The target was Methyltransferase small domain-containing protein, from Cyclophyllidea.

Target sequence: MISTCISKKNLQMELQNLESFSNPKQNLEQYPTSAHVASDILFDMQTRHDAIEGKVVGDLGCGTGMLSIGAHLLDASFVVGFDIDEDAISDFQLNLEGNFSPESAARINLVVTDVKKLSPPTVKPFDTVILNPPFGTTDKNKGIDVEFLKVGLSMSNEHVYSLHKTTTRRVFRCFIPNFLFSIL

Starting binder sequence: SGVYVYTIPDPPNQELAREYPRIVAKFWDNPFSLIELGRKFRRRYKEEGLSREEVDRAFAEEKRKRVEEFKRELLREFPGYEEYLRIRRRRRRR

Computed backbone of the complex, before any changes:
């Protein structure tokens, strides 16, 4: 059971219960997002932009589900998580099974795929998209943040949020798909 | 009921490479119908005064039916899909 009026502290407490990567892979640059950081990001998205409650949320590079499950706890209408790593998706499934009834978890779908290879849809399926790509520190991952952003913009009607790392801290940025299209 | 995991295949072989755009379209058509179903059932919760539990149970049952229908259609149109999944799991476990 999940309250529709969850506090940021309670959101953080619920997210703290989630397990991280059981088999982290260096070539995918898998680093866990802390419950504190995830709750801060999600509450900012909701309080500033009304971007989660009642919305259809896509999570590109969802990992073990920290941001997706947080969106679900904030009463997103539906959540779809995408990740190339089947092991991470299995960890995500275990997190859902351990924390939600099957009926509640039914509002979440998981997709094993390479996000970079998705074709743009004709109709944008999501209201909000969250990006947590690899940071691009390896040759194989160079420019991957740009590739994820392109896919997210092609799939979102209202907002795209991207988690980035600077040399000293994590930041996130909000992109508005229609505004970016008008500039081009 | 519950969590459904889709695997959208990479086009790693010639047969799936020819079918990949159609396969991706199938996965989008089905997840999109589930998204709209979710919006519809959430509206019932907010507007009709049904309990969250009642709405979630009804949605989960309808989702189960649609997922089972989707699986049957997918296997009929792409007979190699299950073999692809078996090959993919072996490569990932190495």
């Amino acid at each position: 059971m999940i309250s529709t009026c969850i506090s940021k502290k309670n959101l953080q407490m619920e997210l703290q219960n989630l397990e991280s990567f059981s088999n982290p892979k260096q070539n995918l640059e898998q680093y866990p997002t802390s419950a504190h950081v995830a709750s801060d990001i999600l509450f900012d998205m909701q309080t500033r932009h009304d971007a989660i409650e009642g919305k259809v949320v896509g999570d590109l590079g969802c990992g073990t589900g920290m941001l997706s499950i947080g969106a679900h706890l904030l009463d997103a209408s539906f959540v779809v998580g995408f990740d190339i790593d089947e092991d991470a998706i299995s960890d995500f499934q275990l997190n859902l099974e351990g924390n939600f009834s099957p009926e509640s978890a039914a509002r979440i779908n998981l997709v094993v795929t390479d996000v970079k290879k998705l074709s743009p849809p004709t109709v944008k399926p999501f209201d909000t998209v969250i990006l947590n790509p690899p940071f691009g520190t390896t040759d194989k991952n160079k420019g991957i943040d740009v590739e994820f952003l392109k896919v997210g913009l092609s799939m979102s009607n209202e907002h795209v949020y991207s988690l980035h790392k600077t040399t000293t801290r994590r930041v996130f940025r909000c992109f508005i798909p229609n505004f970016l299209f008008s500039i081009l | 009921s519950g969590v459904y995991v889709y695997t959208i295949p990479d086009p790693p072989n010639q047969e799936l490479a020819r079918e990949y755009p159609r396969i991706v379209a199938k996965f989008w058509d089905n997840p999109f119908s589930l998204i709209e179903l979710g919006r519809k059932f959430r509206r019932r919760y907010k507007e009709e005064g049904l309990s969250r539990e009642e709405v979630d149970r009804a949605f989960a049952e309808e989702k189960r039916k649609r997922v089972e229908e989707f699986k049957r259609e997918l296997l009929r149109e792409f007979p190699g899909y299950e073999e692809y999944l078996r090959i993919r799991r072996r490569r990932r476990r190495r």

All structures and outcomes described here were computed predictions, and none was checked by experiment.

## Candidate 1

In the model, the binder mutations F to E at position 59 and R to Y at position 92 greatly decreased binding. No reliable pose emerged. In the starting parent sequence, F59 on helix 2 lay against target F78, A106 and R107, whereas R92 on helix 3 only grazed the target. Burying a charge in place of the aromatic ring was the likelier cause.

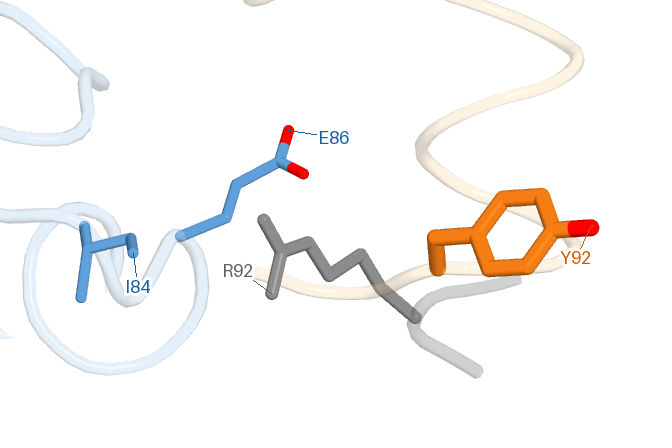
R to Y at position 92, overlaid on the earlier pose, with the old side chain gray, the new one orange and target I84 and E86 blue. Each close-up shows one of several predicted models, with close polar atoms joined by dashes; the text counts only contacts that most of the models share.

## Candidate 2

Y to F at position 20 appeared neutral for predicted binding. This helix 1 tyrosine only brushed target K117, and phenylalanine made no lasting contact, so the hydroxyl probably contributed little.

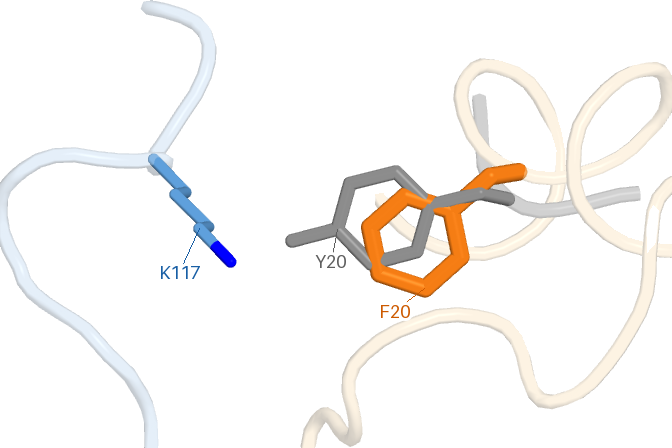
Y to F at position 20, beside target K117.

## Candidate 3

With V to H at position 5 and L to M at position 34, the candidate was predicted to underperform the parent sequence. V5, on the binder's strand, had nestled against target I89, Q93 and L110, while L34 on helix 1 was marginal. Neither replacement held a contact, the pose shifted, and binder Y4 lost its backbone hydrogen bond to target L110. Histidine may have been too bulky for the site.

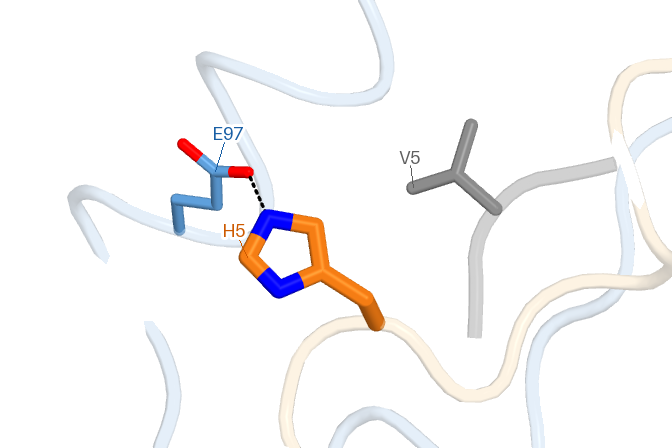
V to H at position 5, with target E97 and the old binder overlaid on the new pose.

## Candidate 4

In this binder, K to M at position 46 and A to P at position 60 sharply reduced predicted binding. The model could not place the binder reliably. K46 had only skimmed target E53, while A60 rested on target E103. Proline lacks the amide hydrogen that a helix needs, so it plausibly disrupted helix 2.

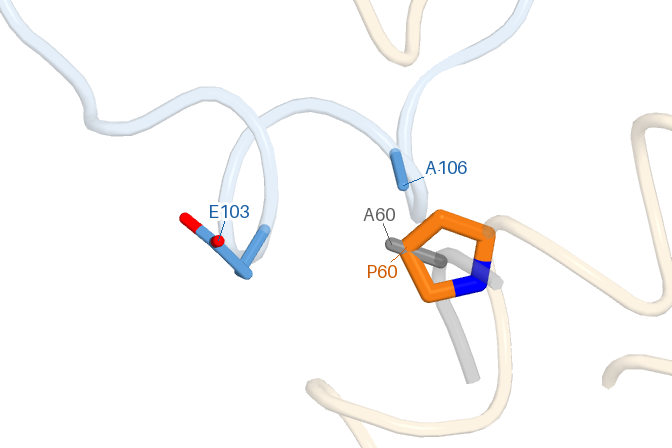
A to P at position 60, with target E103 and A106.

## Candidate 5

With Y to F at position 4, predicted affinity increased. This strand residue kept its backbone hydrogen bond to target L110 and now also leaned on target N109. Elsewhere, binder F32 reached target V123. Removing the hydroxyl may have let the ring settle closer. This candidate became the parent sequence.

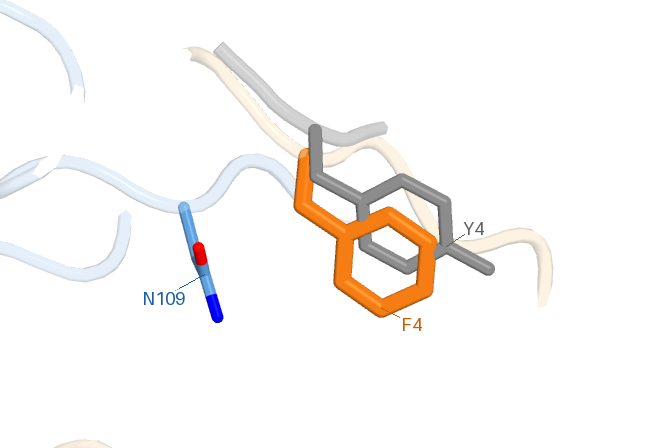
Y to F at position 4, beside target N109.

## Candidate 6

The variant with G to M at position 2 and R to Y at position 92 was expected to bind about as well as the parent sequence, which was retained. Binder M2, in a loop, gained packing against target P102 and A106. Position 92 traded a hydrogen bond to the backbone of target I84 for packing, and binder R88 lost its salt bridge to target E86. Tolerance of Y92 here pointed to position 59 as the problem in candidate 1.

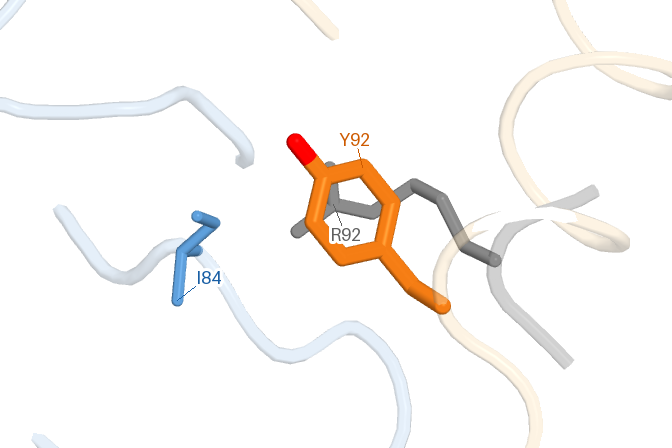
R to Y at position 92, beside target I84.

## Candidate 7

According to the structural model, F to I at position 4 and R to K at position 39 greatly decreased binding. Binder I4 kept the backbone bond but no longer covered target N109. On helix 1, K39 still touched target V56 but lost the salt bridge to target D127, perhaps because lysine lacks arginine's reach and broad charged tip. Either loss could have mattered.

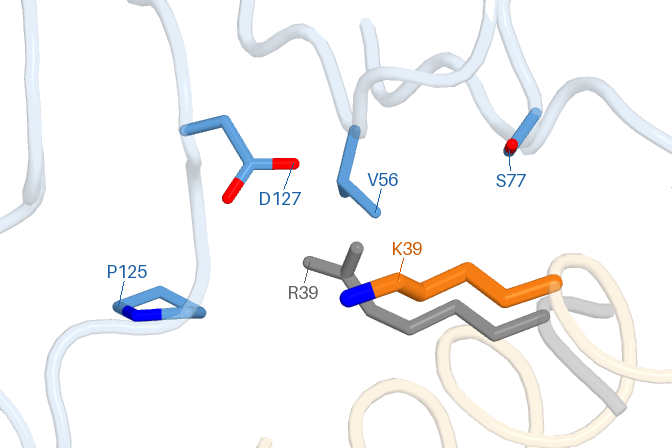
R to K at position 39, with target V56, S77, P125 and D127.

## Candidate 8

V to D at position 5 and R to V at position 92 appeared to compromise predicted binding. Binder D5 left target I89, Q93 and L110, and V92 lacked arginine's hydrogen bond to target I84. The binder moved, and its F4 lost backbone pairing with target L110. A charge probably suited the largely nonpolar site around position 5 poorly.

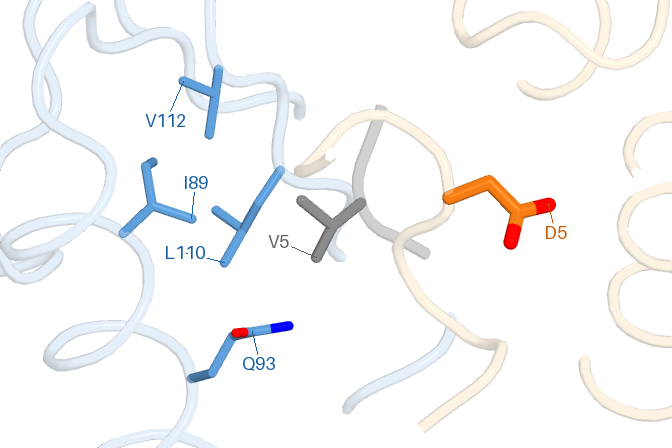
V to D at position 5, with target I89, Q93, L110 and V112.

## Candidate 9

R to K at position 42 roughly matched the parent sequence in the predictions and was not kept. This helix 1 residue lost its salt bridge and hydrogen bond to target D75, leaving only glancing contact with target G54 and S77. Those bonds were either dispensable or offset by gains such as a salt bridge from binder D10 to target K117.

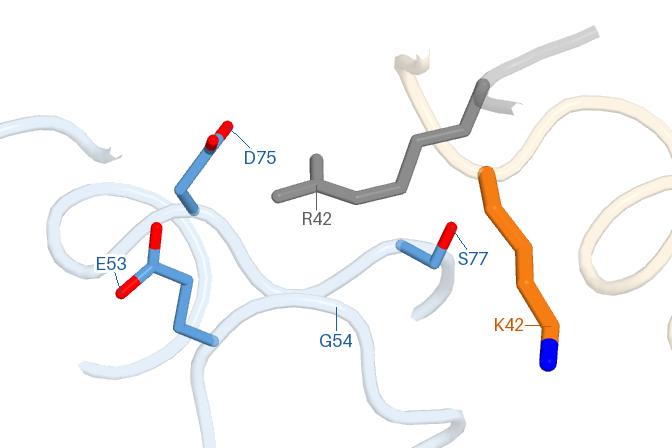
R to K at position 42, with target E53, G54, D75 and S77.

## Candidate 10

In this binder, F to Y at position 4 and R to F at position 39 strongly reduced predicted binding. Binder Y4 scarcely reached target N109 and L110, and F39 stayed on target V56 but could not pair with target D127. The drop exceeded what undoing candidate 5 would suggest, which implicated the lost arginine.

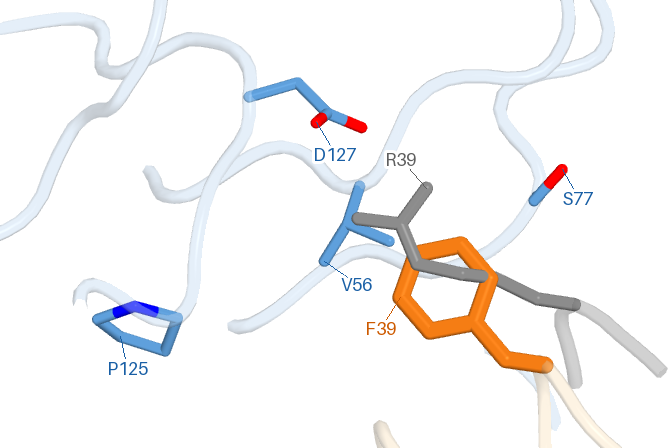
R to F at position 39, with target V56, S77, P125 and D127.

## Candidate 11

With F to Y at position 4 and R to Y at position 52, computed affinity decreased. Binder Y4 lost the packing against target N109. On helix 2, Y52 replaced a salt bridge to target D75 with a hydrogen bond and removed a positive charge near target R107. The reversal at position 4 could alone have explained the decline, leaving the effect of Y52 unclear.

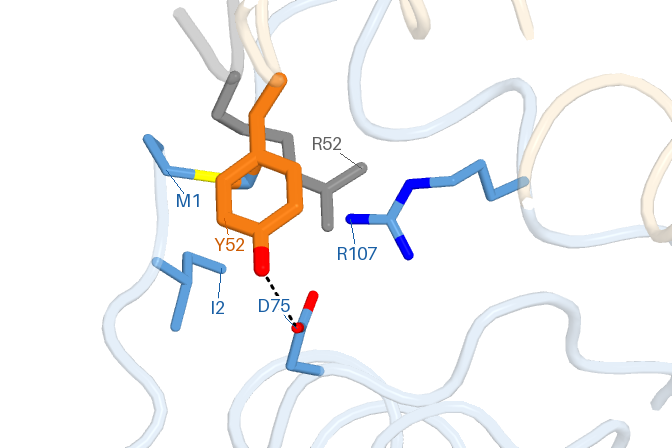
R to Y at position 52, with target M1, I2, D75 and R107.

## Candidate 12

The variant with D to Y at position 56 and R to N at position 89 was predicted to bind far worse. On helix 2, D56 had touched target E103 and S104 and formed a salt bridge with target R107, whereas Y56 merely lay against R107. On helix 3, N89 lost arginine's salt bridge to target E86. The missing charge pairs probably mattered, although binder F4 also lost its backbone bond to target L110.

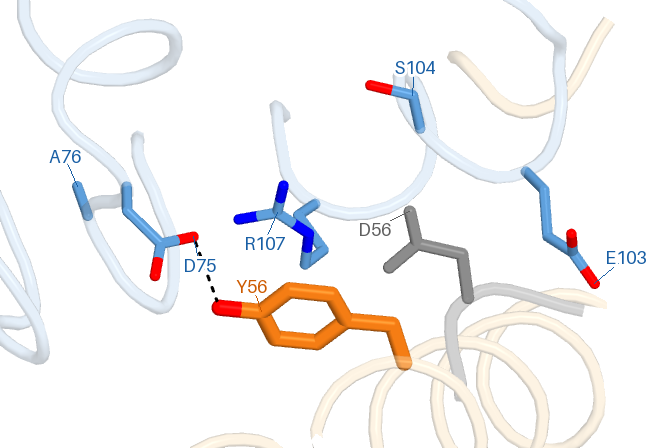
D to Y at position 56, with target D75, A76, E103, S104 and R107.

## Candidate 13

According to the model, V to T at position 5 and Y to W at position 20 increased binding. Binder T5 stayed against target L110 and formed a hydrogen bond with target Q93. W20 lost the bond that Y20 had made in the parent sequence to the backbone of target K117, while binder D10 gained a salt bridge to that lysine. Unlike histidine or aspartate, threonine keeps valine's branched shape, which may have let it fit while adding a polar contact. Neither mutation was tested alone, and both entered the parent sequence.

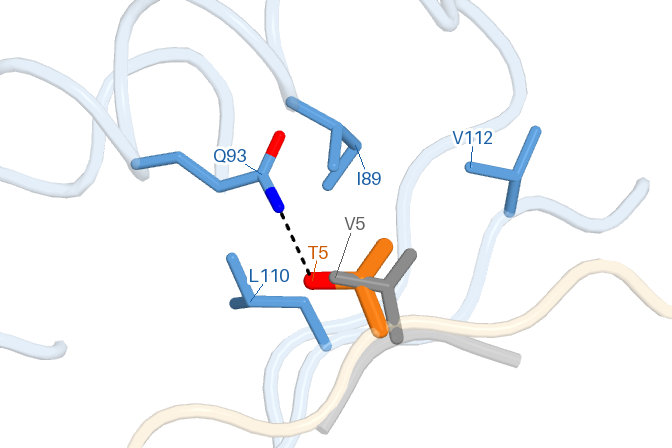
V to T at position 5, with target I89, Q93, L110 and V112.

## Candidate 14

F to M at position 27 and R to Y at position 42 appeared to boost predicted binding. Position 27, on helix 1, had no stable target contact before or after. Binder Y42 stayed against target G54 and S77 but gave up arginine's salt bridges to target E53 and D75, and binder K46 paired with E53 instead. These contacts did not clearly explain the gain. Both mutations were carried forward.

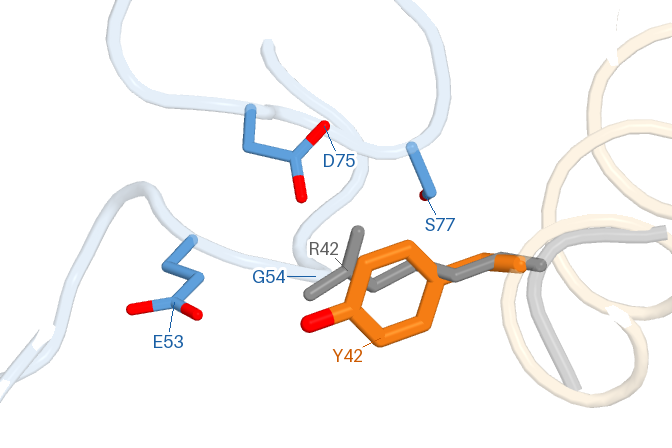
R to Y at position 42, with target E53, G54, D75 and S77.

## Candidate 15

F to Q at position 32 with R to K at position 93 was predicted to roughly match the parent sequence, which stayed unchanged. On helix 1, F32 had covered target P121, V123 and P125. Q32 instead formed a hydrogen bond to the V123 backbone, possibly an even trade. Position 93, on helix 3, lost only a faint contact with target D87.

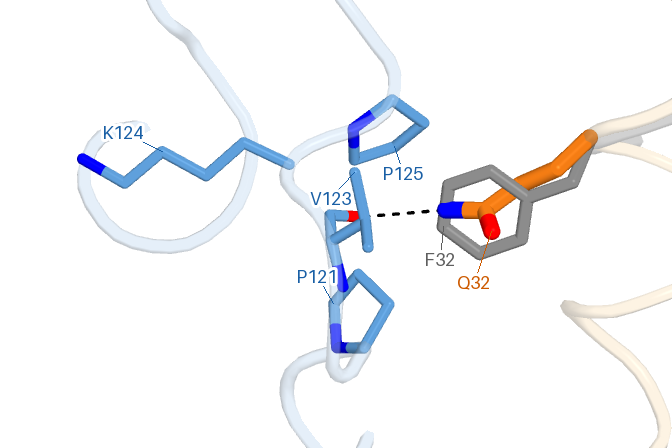
F to Q at position 32, with target P121, V123, K124 and P125.

## Candidate 16

In this binder, F to M at position 32 and Y to R at position 42 did not appreciably alter predicted binding, and neither was kept. Binder M32 still lay against target V123 and P125, and R42 against target G54 and S77. Tolerance of the restored arginine cautioned against crediting candidate 14's gain to tyrosine alone.

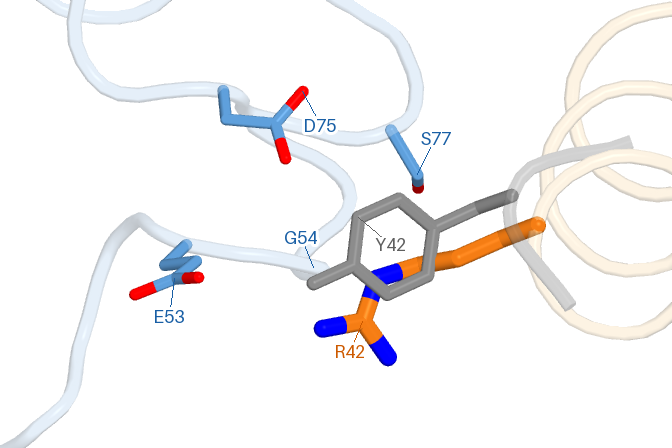
Y to R at position 42, with target E53, G54, D75 and S77.

## Candidate 17

With I to H at position 8, modelled affinity decreased. This loop residue just past the strand kept its backbone bonds to target V112 and T113, stayed against target V111 and added packing on T113. However, binder V3 lost contact with target I108, and binder Y6 with target V111. The polar ring may have unsettled the neighboring strand.

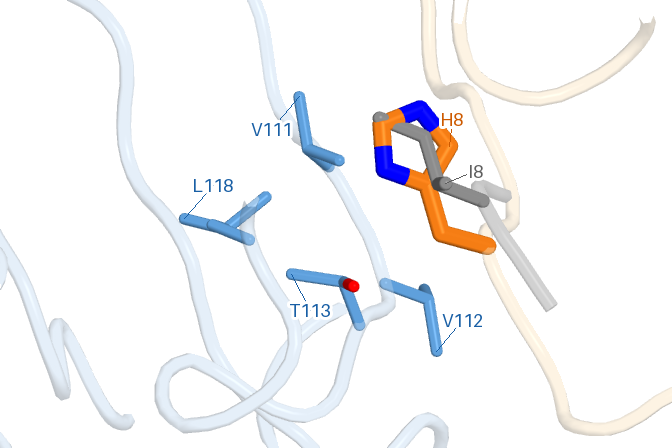
I to H at position 8, with target V111, V112, T113 and L118.

## The resulting binder

Candidate 14 was the best overall and was predicted to bind far better than the starting design. It carried Y to F at position 4, V to T at position 5, Y to W at position 20, F to M at position 27 and R to Y at position 42.

Final binder sequence: SGVFTYTIPDPPNQELAREWPRIVAKMWDNPFSLIELGRKFYRRYKEEGLSREEVDRAFAEEKRKRVEEFKRELLREFPGYEEYLRIRRRRRRR

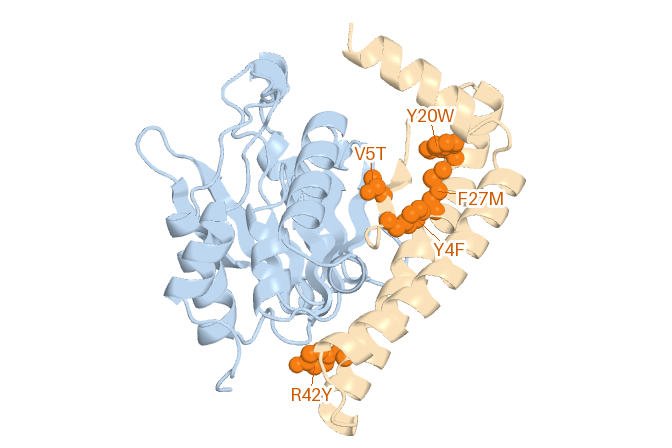
The final complex, with the target pale blue, the binder pale orange and side chains that differed from the start as orange spheres.

## What the predictions favored

The predictions favored a binder segment at positions 4 to 8 whose backbone paired with target L110, V112 and T113. Phenylalanine did best at position 4, against target N109. The better designs had a small branched residue at position 5, with threonine also bonding to target Q93, and isoleucine was preferred to histidine at position 8.

On the helices, the favored design placed nonpolar W28, I35 and F59 against a target surface including V56, F78, F82 and M155, although binder positions 28 and 35 were never varied. It also kept complementary charges, with binder R39 at target D127, binder D56 at target R107 and binder R89 at target E86. Binder positions 20, 32, 42 and 92 accepted varied side chains.

The predictions argued against histidine or aspartate at binder position 5, histidine at 8, glutamate at 59, proline at 60, and removing the charges at 56 and 89. They also disfavored replacing R39, even with lysine. Most of these cautions were inferred from paired mutations, so they applied less firmly to each position alone.